The target is a putative quinol monooxygenase from an unclassified Sulfitobacter. The binding site lies mostly on its beta strands, where hydrophobic and aromatic side chains sit among charged ones, and extends onto nearby loops and a helical patch.

Target sequence: MTAIVAIARILPRHGQFDHVLAAVEKLADESRRETGCDRYEVYLSAASGQDILIHEIWRSAADLKAHGQTPHVALFKTAISSCAEVEVDKFPQAQRL

Starting minibinder, 63 residues: VADDRARRRRSLVAPILGDLLRAFAAAAERGDEEELRRLRRVIRRVIHFFLDRDDFIKYFRRQ

Predicted complex (target, then binder):
């Protein structure tokens, strides 16, 4: 069973930062309660001051799929659909370096 | 004093960058050129997120 790393970059549109951040915080609170979630860390950009980054680790691809099917992810997507751009990249967690 | 600088450098390497670099190394070992291109873009975006371009150049020159 291989853990999955997900990296979400969220770019609020002008004037939408507080709304988007509140939605992200609600999403993060719910996501951390999922048994498949090993990490869900929210970062605010030091460089731009307006971007939000989420570092996620899920126990398995199945757990990440289950996360994507939750009501709280659906609510998040609806809450920010016209307020932010979202890019998500997913990859297996590698242990060797 | 040297220990403090080394400790600060390690604390600036967020766990997210560690995951990305390990995934990049694994993709390189596999010869997965499409994944390397994707991960390179993600790494650049993450570095830019945490450091501006000039700070990034200064930081890596001092490694």
């Amino acid at each position: 069973m291989t853990a999955i790393v997900a990296i979400a970059r969220i770019l609020p549109r002008h004037g939408q930062f507080d709304h988007v951040l509140a939605a992200v915080e609600k999403l993060a609170d719910e996501s951390r309660r999922e048994t498949g979630c090993d990490r869900y860390e929210v970062y605010l950009s030091a460089a731009s001051g307006q971007d939000i980054l989420i570092h996620e680790i899920w126990r398995s691809a199945a757990d990440l799929k289950a996360h994507g099917q939750t009501p709280h992810v659906a609510l998040f997507k609806t809450a920010i659909s016209s307020c932010a751009e979202v890019e998500v990249d997913k990859f297996p967690q590698a242990q060797r370096l | 004093v040297a220990d403090d600088r080394a400790r600060r450098r390690r604390s600036l390497v967020a766990p997210i960058l560690g995951d990305l670099l390990r995934a990049f190394a694994a993709a390189a070992e596999r010869g997965d050129e499409e994944e390397l291109r994707r991960l390179r873009r993600v790494i650049r975006r993450v570095i830019h997120f945490f450091l501006d371009r000039d700070d990034f150049i200064k930081y890596f020159r001092r490694q």

Every structure and outcome here is a prediction, with no affinity measurements behind it.

The binder starts with two helices against the site. Helix 1 reaches target Val5, Ile7, His55 and Phe91, while helix 2 meets target Arg9, Tyr43, Leu53 and Asp89. Each variant is built from the best design so far and compared with it. Residues belong to the binder unless marked as the target's.

## Variant 1: positions 26 and 49

Should the binder carry p.Ala26Glu and p.Phe49Trp, its predicted affinity falls sharply. Phe49, on helix 2, rests against target Tyr43, Leu53 and their neighbors. Tryptophan keeps part of that patch but loses target Ser45 and Ile52, suggesting that the larger ring fits less well. Glu26, on helix 1, settles against target Ala94 and may share the blame. Neither mutation is kept.

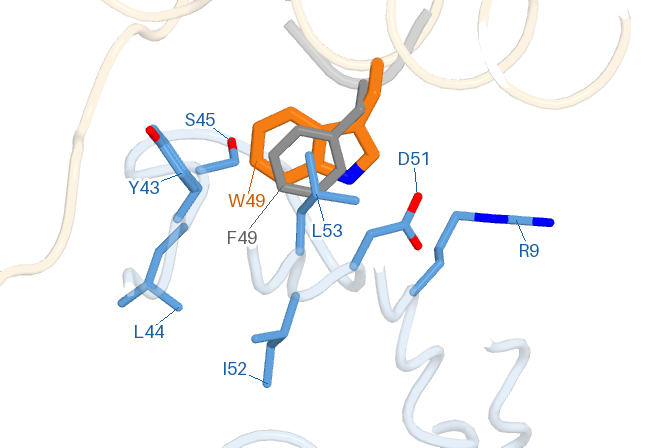
The p.Phe49Trp site near target Tyr43, Ser45 and Leu53, with the old side chain gray, the new one orange and target residues blue. Each close-up shows one of several predicted models, with close polar atoms joined by dashes; the description keeps to bonds found in a majority of the models.

## Variant 2: positions 16, 25 and 29

With p.Ile16Val, p.Ala25Met and p.Glu29Gln in place, modelled binding stays about level. All three sit on helix 1. Val16 still meets target His55 and adds target Tyr43, while Met25 finds no lasting partner. Gln29 gives up a salt bridge to target Arg96, which therefore looks dispensable. The starting design stays.

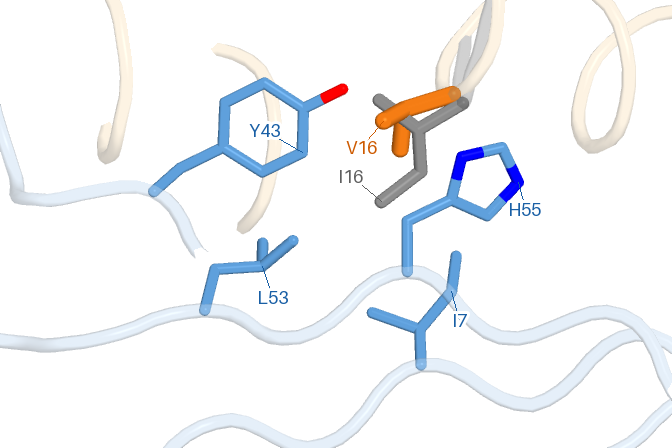
The p.Ile16Val site beside target Ile7, Tyr43, Leu53 and His55.

## Variant 3: positions 15, 19 and 42

Next come p.Pro15Thr, p.Asp19Gln and p.Val42Met. Predicted verdict: a gain. Gln19 keeps the hydrogen bond to target His55, loses one to target Gln93 and picks up target Phe91. Met42 reaches the same ring from helix 2, so longer, uncharged side chains may cover it better. Thr15 only grazes the target, though removing proline could steady helix 1. The binder shifts, and no single mutation can claim the credit. All three carry forward.

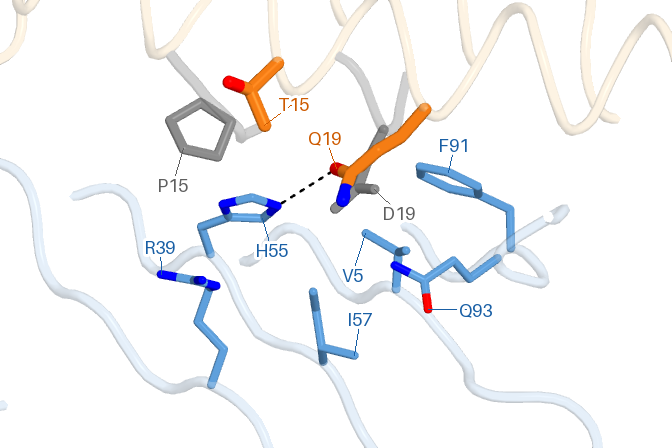
Mutations p.Asp19Gln and p.Pro15Thr, with target Val5, His55, Phe91 and Gln93.

## Variant 4: positions 19 and 57

Built from the best design so far, the p.Gln19Phe and p.Ile57Leu variant is predicted to be much the weaker binder. It has no reliable placement, so its contacts cannot explain why. Phenylalanine cannot replace Gln19's hydrogen bond to target His55 and may be too bulky. Leucine might also disturb the binder's short strand, where Ile57 pairs with the backbone of target Leu44. Both are dropped.

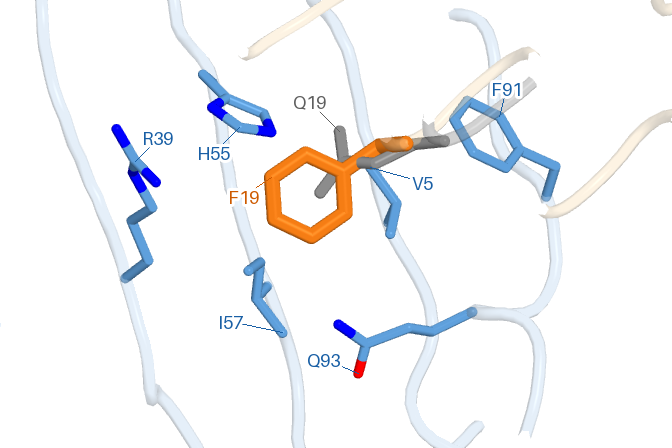
The p.Gln19Phe site with target Val5, His55 and Phe91.

## Variant 5: positions 15 and 19

Should the binder carry p.Thr15Leu and p.Gln19Leu, its affinity is expected to hold roughly steady. Leu19 still touches target Val5 and Phe91 but cannot hydrogen-bond to target His55, which Leu15 now leans against. Either that bond matters little or the new packing compensates. Neither mutation is adopted.

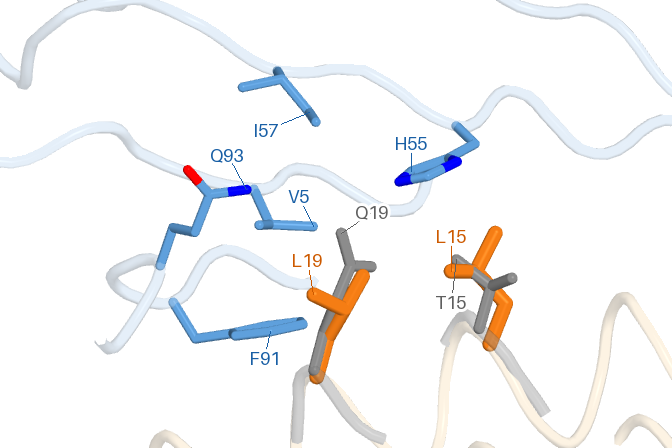
Mutations p.Gln19Leu and p.Thr15Leu near target Val5, His55 and Phe91.

## Variant 6: positions 16, 50 and 63

With p.Ile16Met, p.Phe50Met and p.Gln63Leu in place, computed binding falls steeply. The binder shifts, yet the contacts offer little explanation. Position 16 still meets target Ile7, Leu53 and His55, position 50 on helix 2 still meets target Leu53, and the terminal residue remains free. Flexible methionines may hold these surfaces less firmly. The variant is discarded.

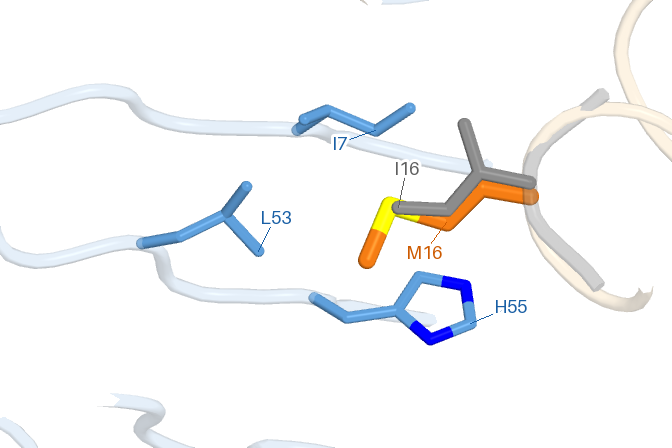
The p.Ile16Met site among target Ile7, Leu53 and His55.

## Variant 7: positions 19 and 42

Here the mutations are p.Gln19Asp and p.Met42Ala. Predicted verdict: a large loss. Both shorter side chains let go of target Phe91, and the binder moves, drawing Ile16 off target Ile7 and Leu53. Asp19 still hydrogen-bonds to target His55, so that bond seems insufficient without the surrounding packing. Gln19 and Met42 stay.

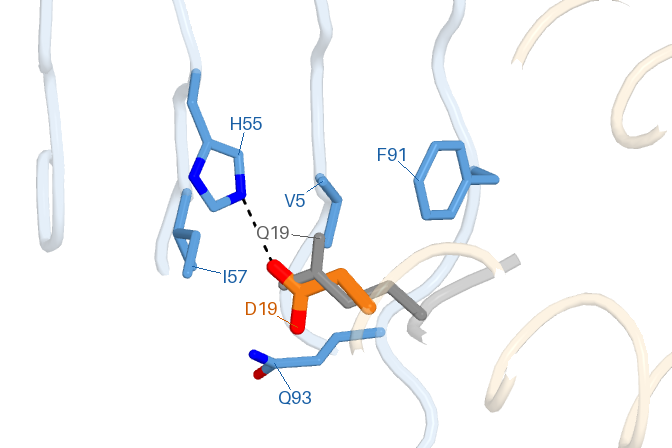
The p.Gln19Asp site with target Val5, His55 and Phe91.

## Variant 8: positions 20 and 22

The variant with p.Leu20Trp and p.Arg22Val is modelled as a far weaker binder. On helix 1, Leu20 normally touches target Phe91 and Arg22 lies against target Arg96. Tryptophan may crowd the interface, and valine is a poorer helix former than arginine, but without a trustworthy bound structure these remain guesses. Neither is kept.

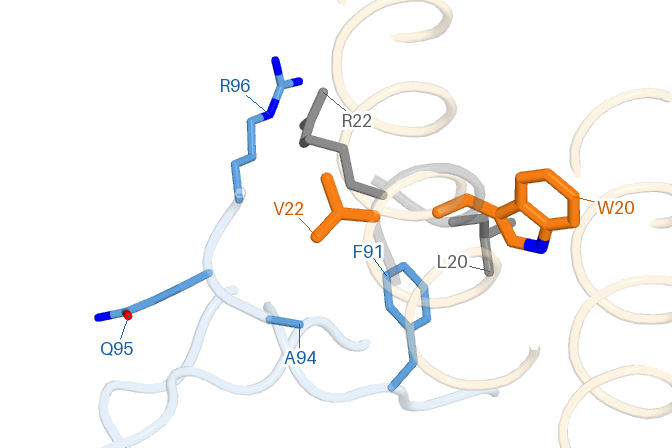
Mutations p.Arg22Val and p.Leu20Trp near target Phe91, Ala94 and Arg96.

## Variant 9: positions 56 and 61

Should the binder carry p.Phe56Tyr and p.Arg61Met, its predicted affinity falls. On the strand, Tyr56 keeps phenylalanine's partners, including target Tyr43 and Leu53. In the following loop, Met61 still touches target Glu25 but loses arginine's salt bridges to target Glu25 and Asp29. Lost charge pairing is a plausible cause, though the added hydroxyl could also cost something. Both are dropped.

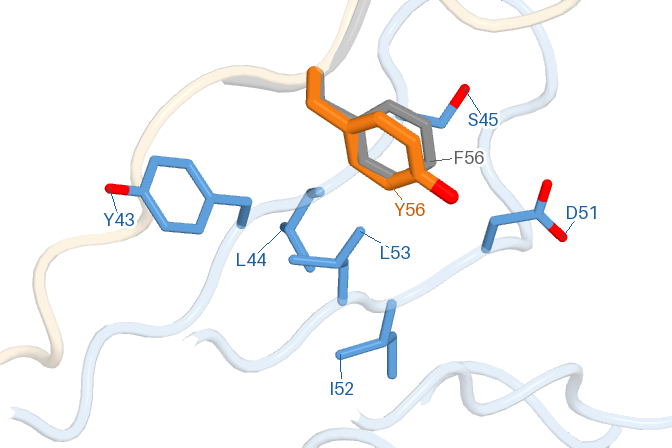
The p.Phe56Tyr site beside target Tyr43, Leu44, Ser45, Asp51 and Leu53.

## Variant 10: positions 20 and 23

With p.Leu20Phe and p.Ala23Pro in place, predicted binding drops sharply. No dependable complex emerges. Ala23 only brushes the target around Phe91, but proline lacks the backbone hydrogen a helix needs and probably distorts helix 1. Phenylalanine may also overfill Leu20's place against that target ring. The variant is set aside.

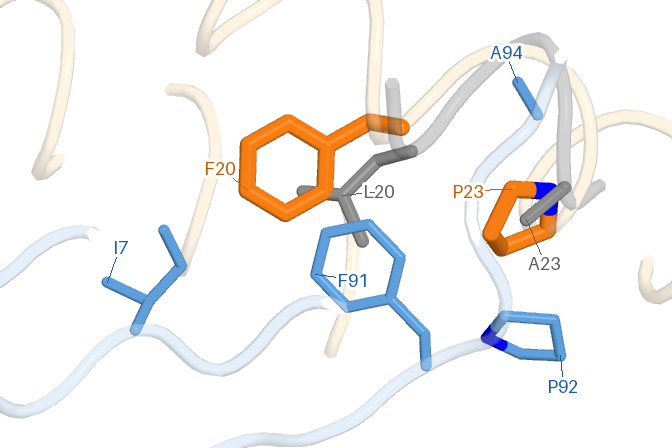
Mutations p.Ala23Pro and p.Leu20Phe with target Ile7, Phe91, Pro92 and Ala94.

## Variant 11: positions 12 and 52

Now come p.Leu12Ile and p.Asp52Thr. Computed verdict: a gain. On helix 1, Ile12 keeps leucine's contact with target Tyr43 and adds target His55, so its different branching may suit these rings. Position 52, on helix 2, has no stable contact either way, although removing a negative charge could help indirectly. Their contributions cannot be separated, and both carry forward.

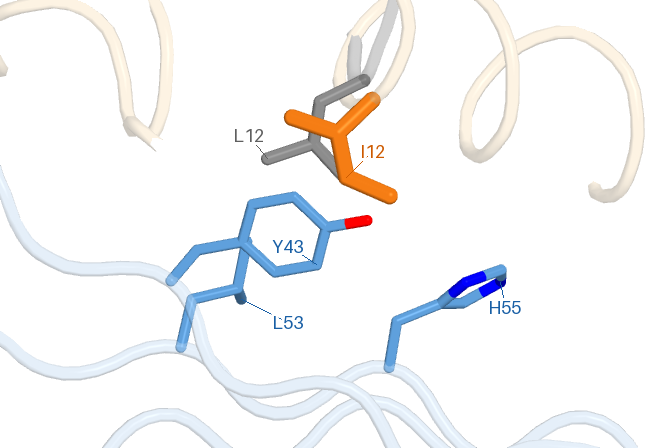
The p.Leu12Ile site with target Tyr43, Leu53 and His55.

## Variant 12: positions 42 and 45

Made from this updated design, the p.Met42Asn and p.Arg45Tyr variant is expected to bind far more weakly. Asn42 hydrogen-bonds to target Asp89 but abandons target Phe91. Tyr45, also on helix 2, trades a salt bridge to target Asp89 for contacts with target Arg9 and Leu53 and a hydrogen bond to target Asp51. The binder shifts, and the new bonds apparently fail to repay the losses. Neither mutation survives.

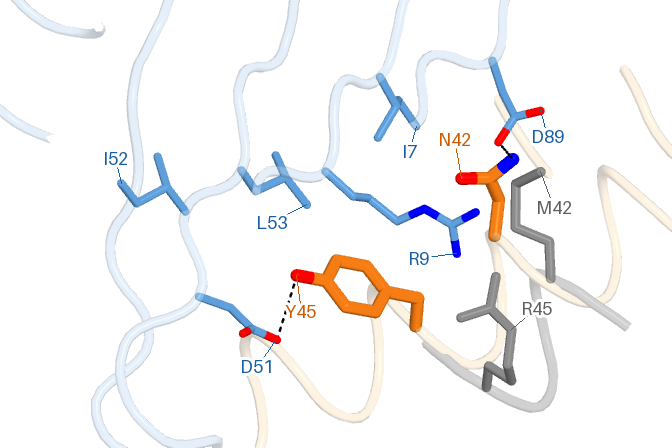
Mutations p.Arg45Tyr and p.Met42Asn near target Arg9, Asp51 and Asp89, with the old binder overlaid on the new pose.

## Variant 13: positions 57, 61 and 62

Should the binder carry p.Ile57Tyr, p.Arg61Val and p.Arg62Tyr, its computed affinity hardly moves. Tyr57 preserves the backbone bond to target Leu44 and the contact with target Ala46, while position 62 stays unengaged. Val61 touches target Glu25 and adds target Val42. By now Arg61 has no steady salt bridges, which may explain why replacing it is tolerated here. The best design so far stands.

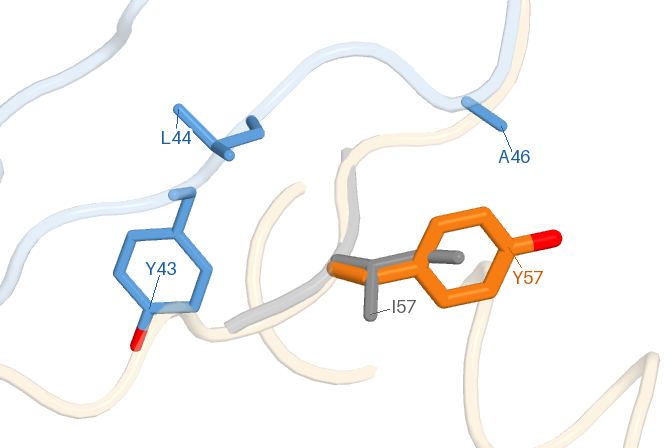
The p.Ile57Tyr site alongside target Tyr43, Leu44 and Ala46.

## Variant 14: positions 1 and 20

With p.Val1Pro and p.Leu20Ile in place, modelled binding is essentially unchanged. Position 1 has no lasting contact before or after. Ile20 meets target Phe91 as leucine does, suggesting that an aliphatic side chain of the same size serves equally well. Neither is taken up.

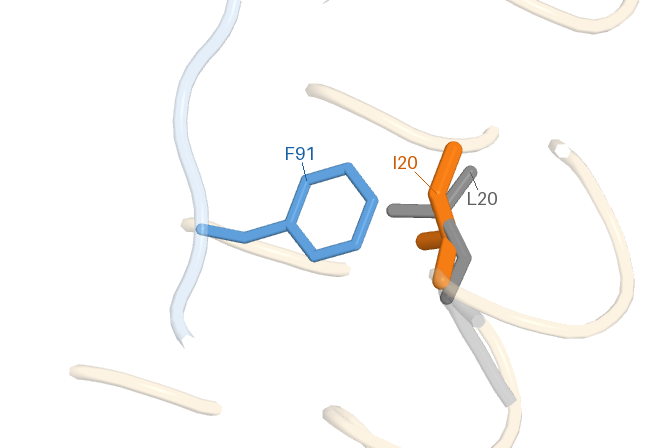
The p.Leu20Ile site next to target Phe91.

## Variant 15: positions 22, 56 and 57

This variant combines p.Arg22Lys, p.Phe56Glu and p.Ile57Leu. Predicted verdict: a heavy loss. Glu56 loses phenylalanine's whole patch around target Tyr43 and Leu53, Leu57 no longer pairs with target Leu44, and the binder shifts. Putting a charge on this largely hydrophobic surface is the likeliest culprit, though it is not tested alone. Lys22, like arginine, remains near the similarly charged target Arg96. All three are dropped.

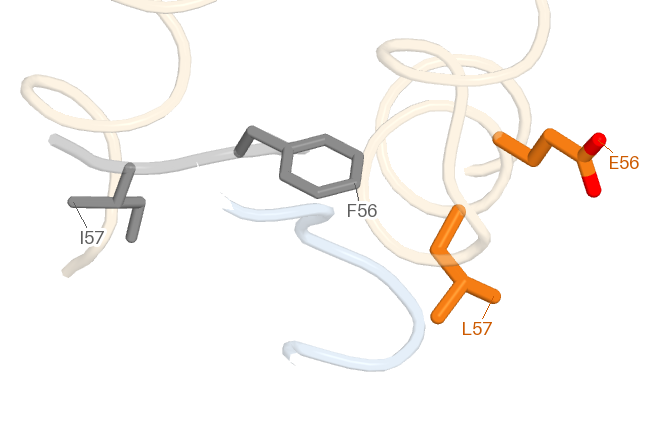
Mutations p.Phe56Glu and p.Ile57Leu, with the old binder overlaid on the new pose and no target residue near enough to draw.

## Variant 16: positions 11 and 46

The variant with p.Ser11Gly and p.Val46Thr is predicted to be neither clearly stronger nor weaker. Position 11, on helix 1, stays without a steady partner. On helix 2, Val46 only skims target Asp89, whereas Thr46 hydrogen-bonds to target Arg9. That bond may merely replace bonds to water, or glycine's flexibility may offset it. Neither mutation is retained.

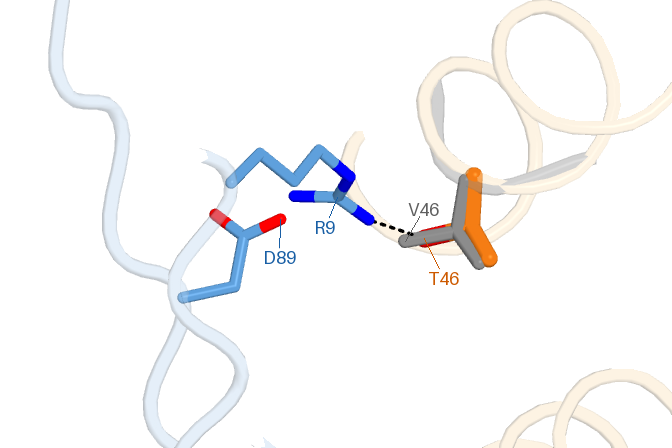
The p.Val46Thr site with target Arg9 and Asp89.

## Variant 17: positions 20 and 22

Should the binder carry p.Leu20Tyr and p.Arg22Phe, its expected affinity falls a long way. Tyr20 keeps target Phe91, adds target Ile7 and hydrogen-bonds to target Asp89, while Phe22 leaves target Arg96 and scarcely reaches target Ala94. These contacts belong to a different binding arrangement, perhaps because the original has no room for a ring at position 20. Both are discarded.

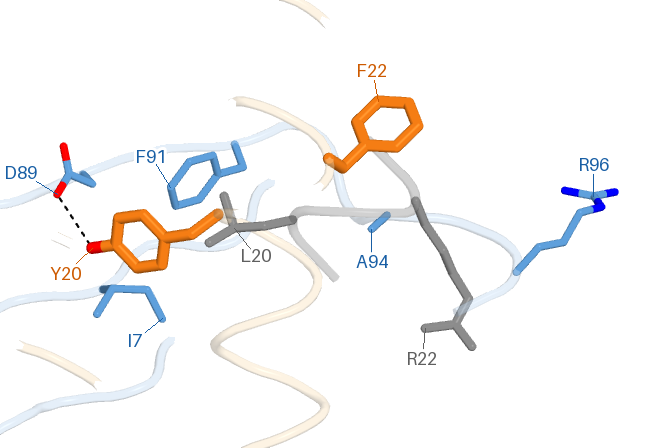
Mutations p.Leu20Tyr and p.Arg22Phe with target Ile7, Asp89, Phe91, Ala94 and Arg96.

## Variant 18: positions 42, 49 and 53

Here we have p.Met42Glu, p.Phe49Glu and p.Arg53Val. Computed verdict: a large loss. The binder cannot be placed with confidence, so only the old contacts offer clues. Glu42 would bring a negative charge beside target Asp89 and Phe91, Glu49 removes the ring lying against target Arg9, and Val53 cannot form the loop's salt bridge to target Asp51. None is kept.

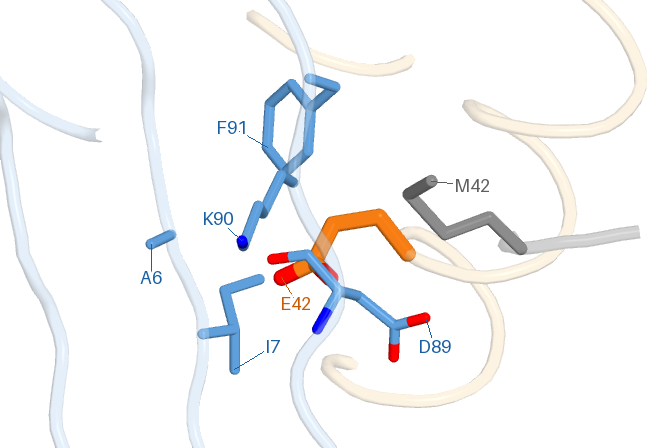
The p.Met42Glu site near target Ile7, Asp89 and Phe91, with the variant overlaid on the earlier design's pose.

## The design and its lessons

The best design overall is variant 11, which carries p.Leu12Ile, p.Pro15Thr, p.Asp19Gln, p.Val42Met and p.Asp52Thr. It is predicted to bind far better than the start, with a confidently modelled interface.

Final sequence: VADDRARRRRSIVATILGQLLRAFAAAAERGDEEELRRLRRMIRRVIHFFLTRDDFIKYFRRQ

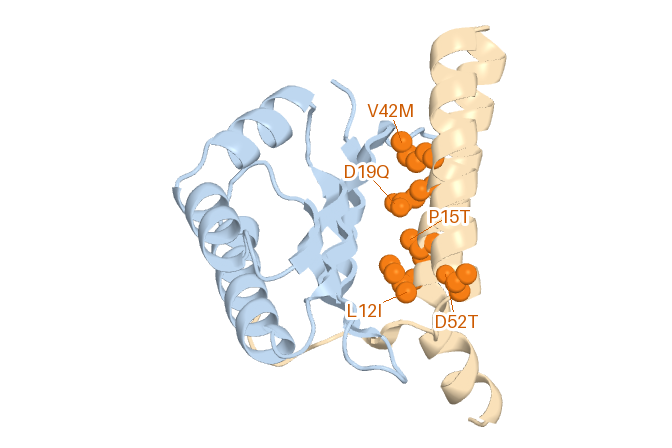
The whole final complex, with the target pale blue, the binder pale orange and side chains that differ from the start as orange spheres.

The predictions favor a binder that covers the target's exposed strands without crowding them. Isoleucines at 12 and 16 suit target Ile7, Tyr43 and His55. Target Phe91 is best served by glutamine or leucine at 19, leucine or isoleucine at 20, and methionine at 42.

They also favor a short strand whose backbone, with its flanking residues, pairs with target Val42, Leu44 and Ala46, while Phe56 lies against target Tyr43 and Leu53. Around this core, Arg45, Arg53 and Lys58 supply positive partners for target Asp89, Asp51 and Glu41, respectively.

Because the mutations come in groups, the warnings are inferences. The predictions argue against aromatic rings at 19 or 20, proline within helix 1, very small or polar residues at 42, and a negative charge at 56. Above all, they favor preserving hydrophobic packing and strand pairing over trading them for extra side-chain hydrogen bonds.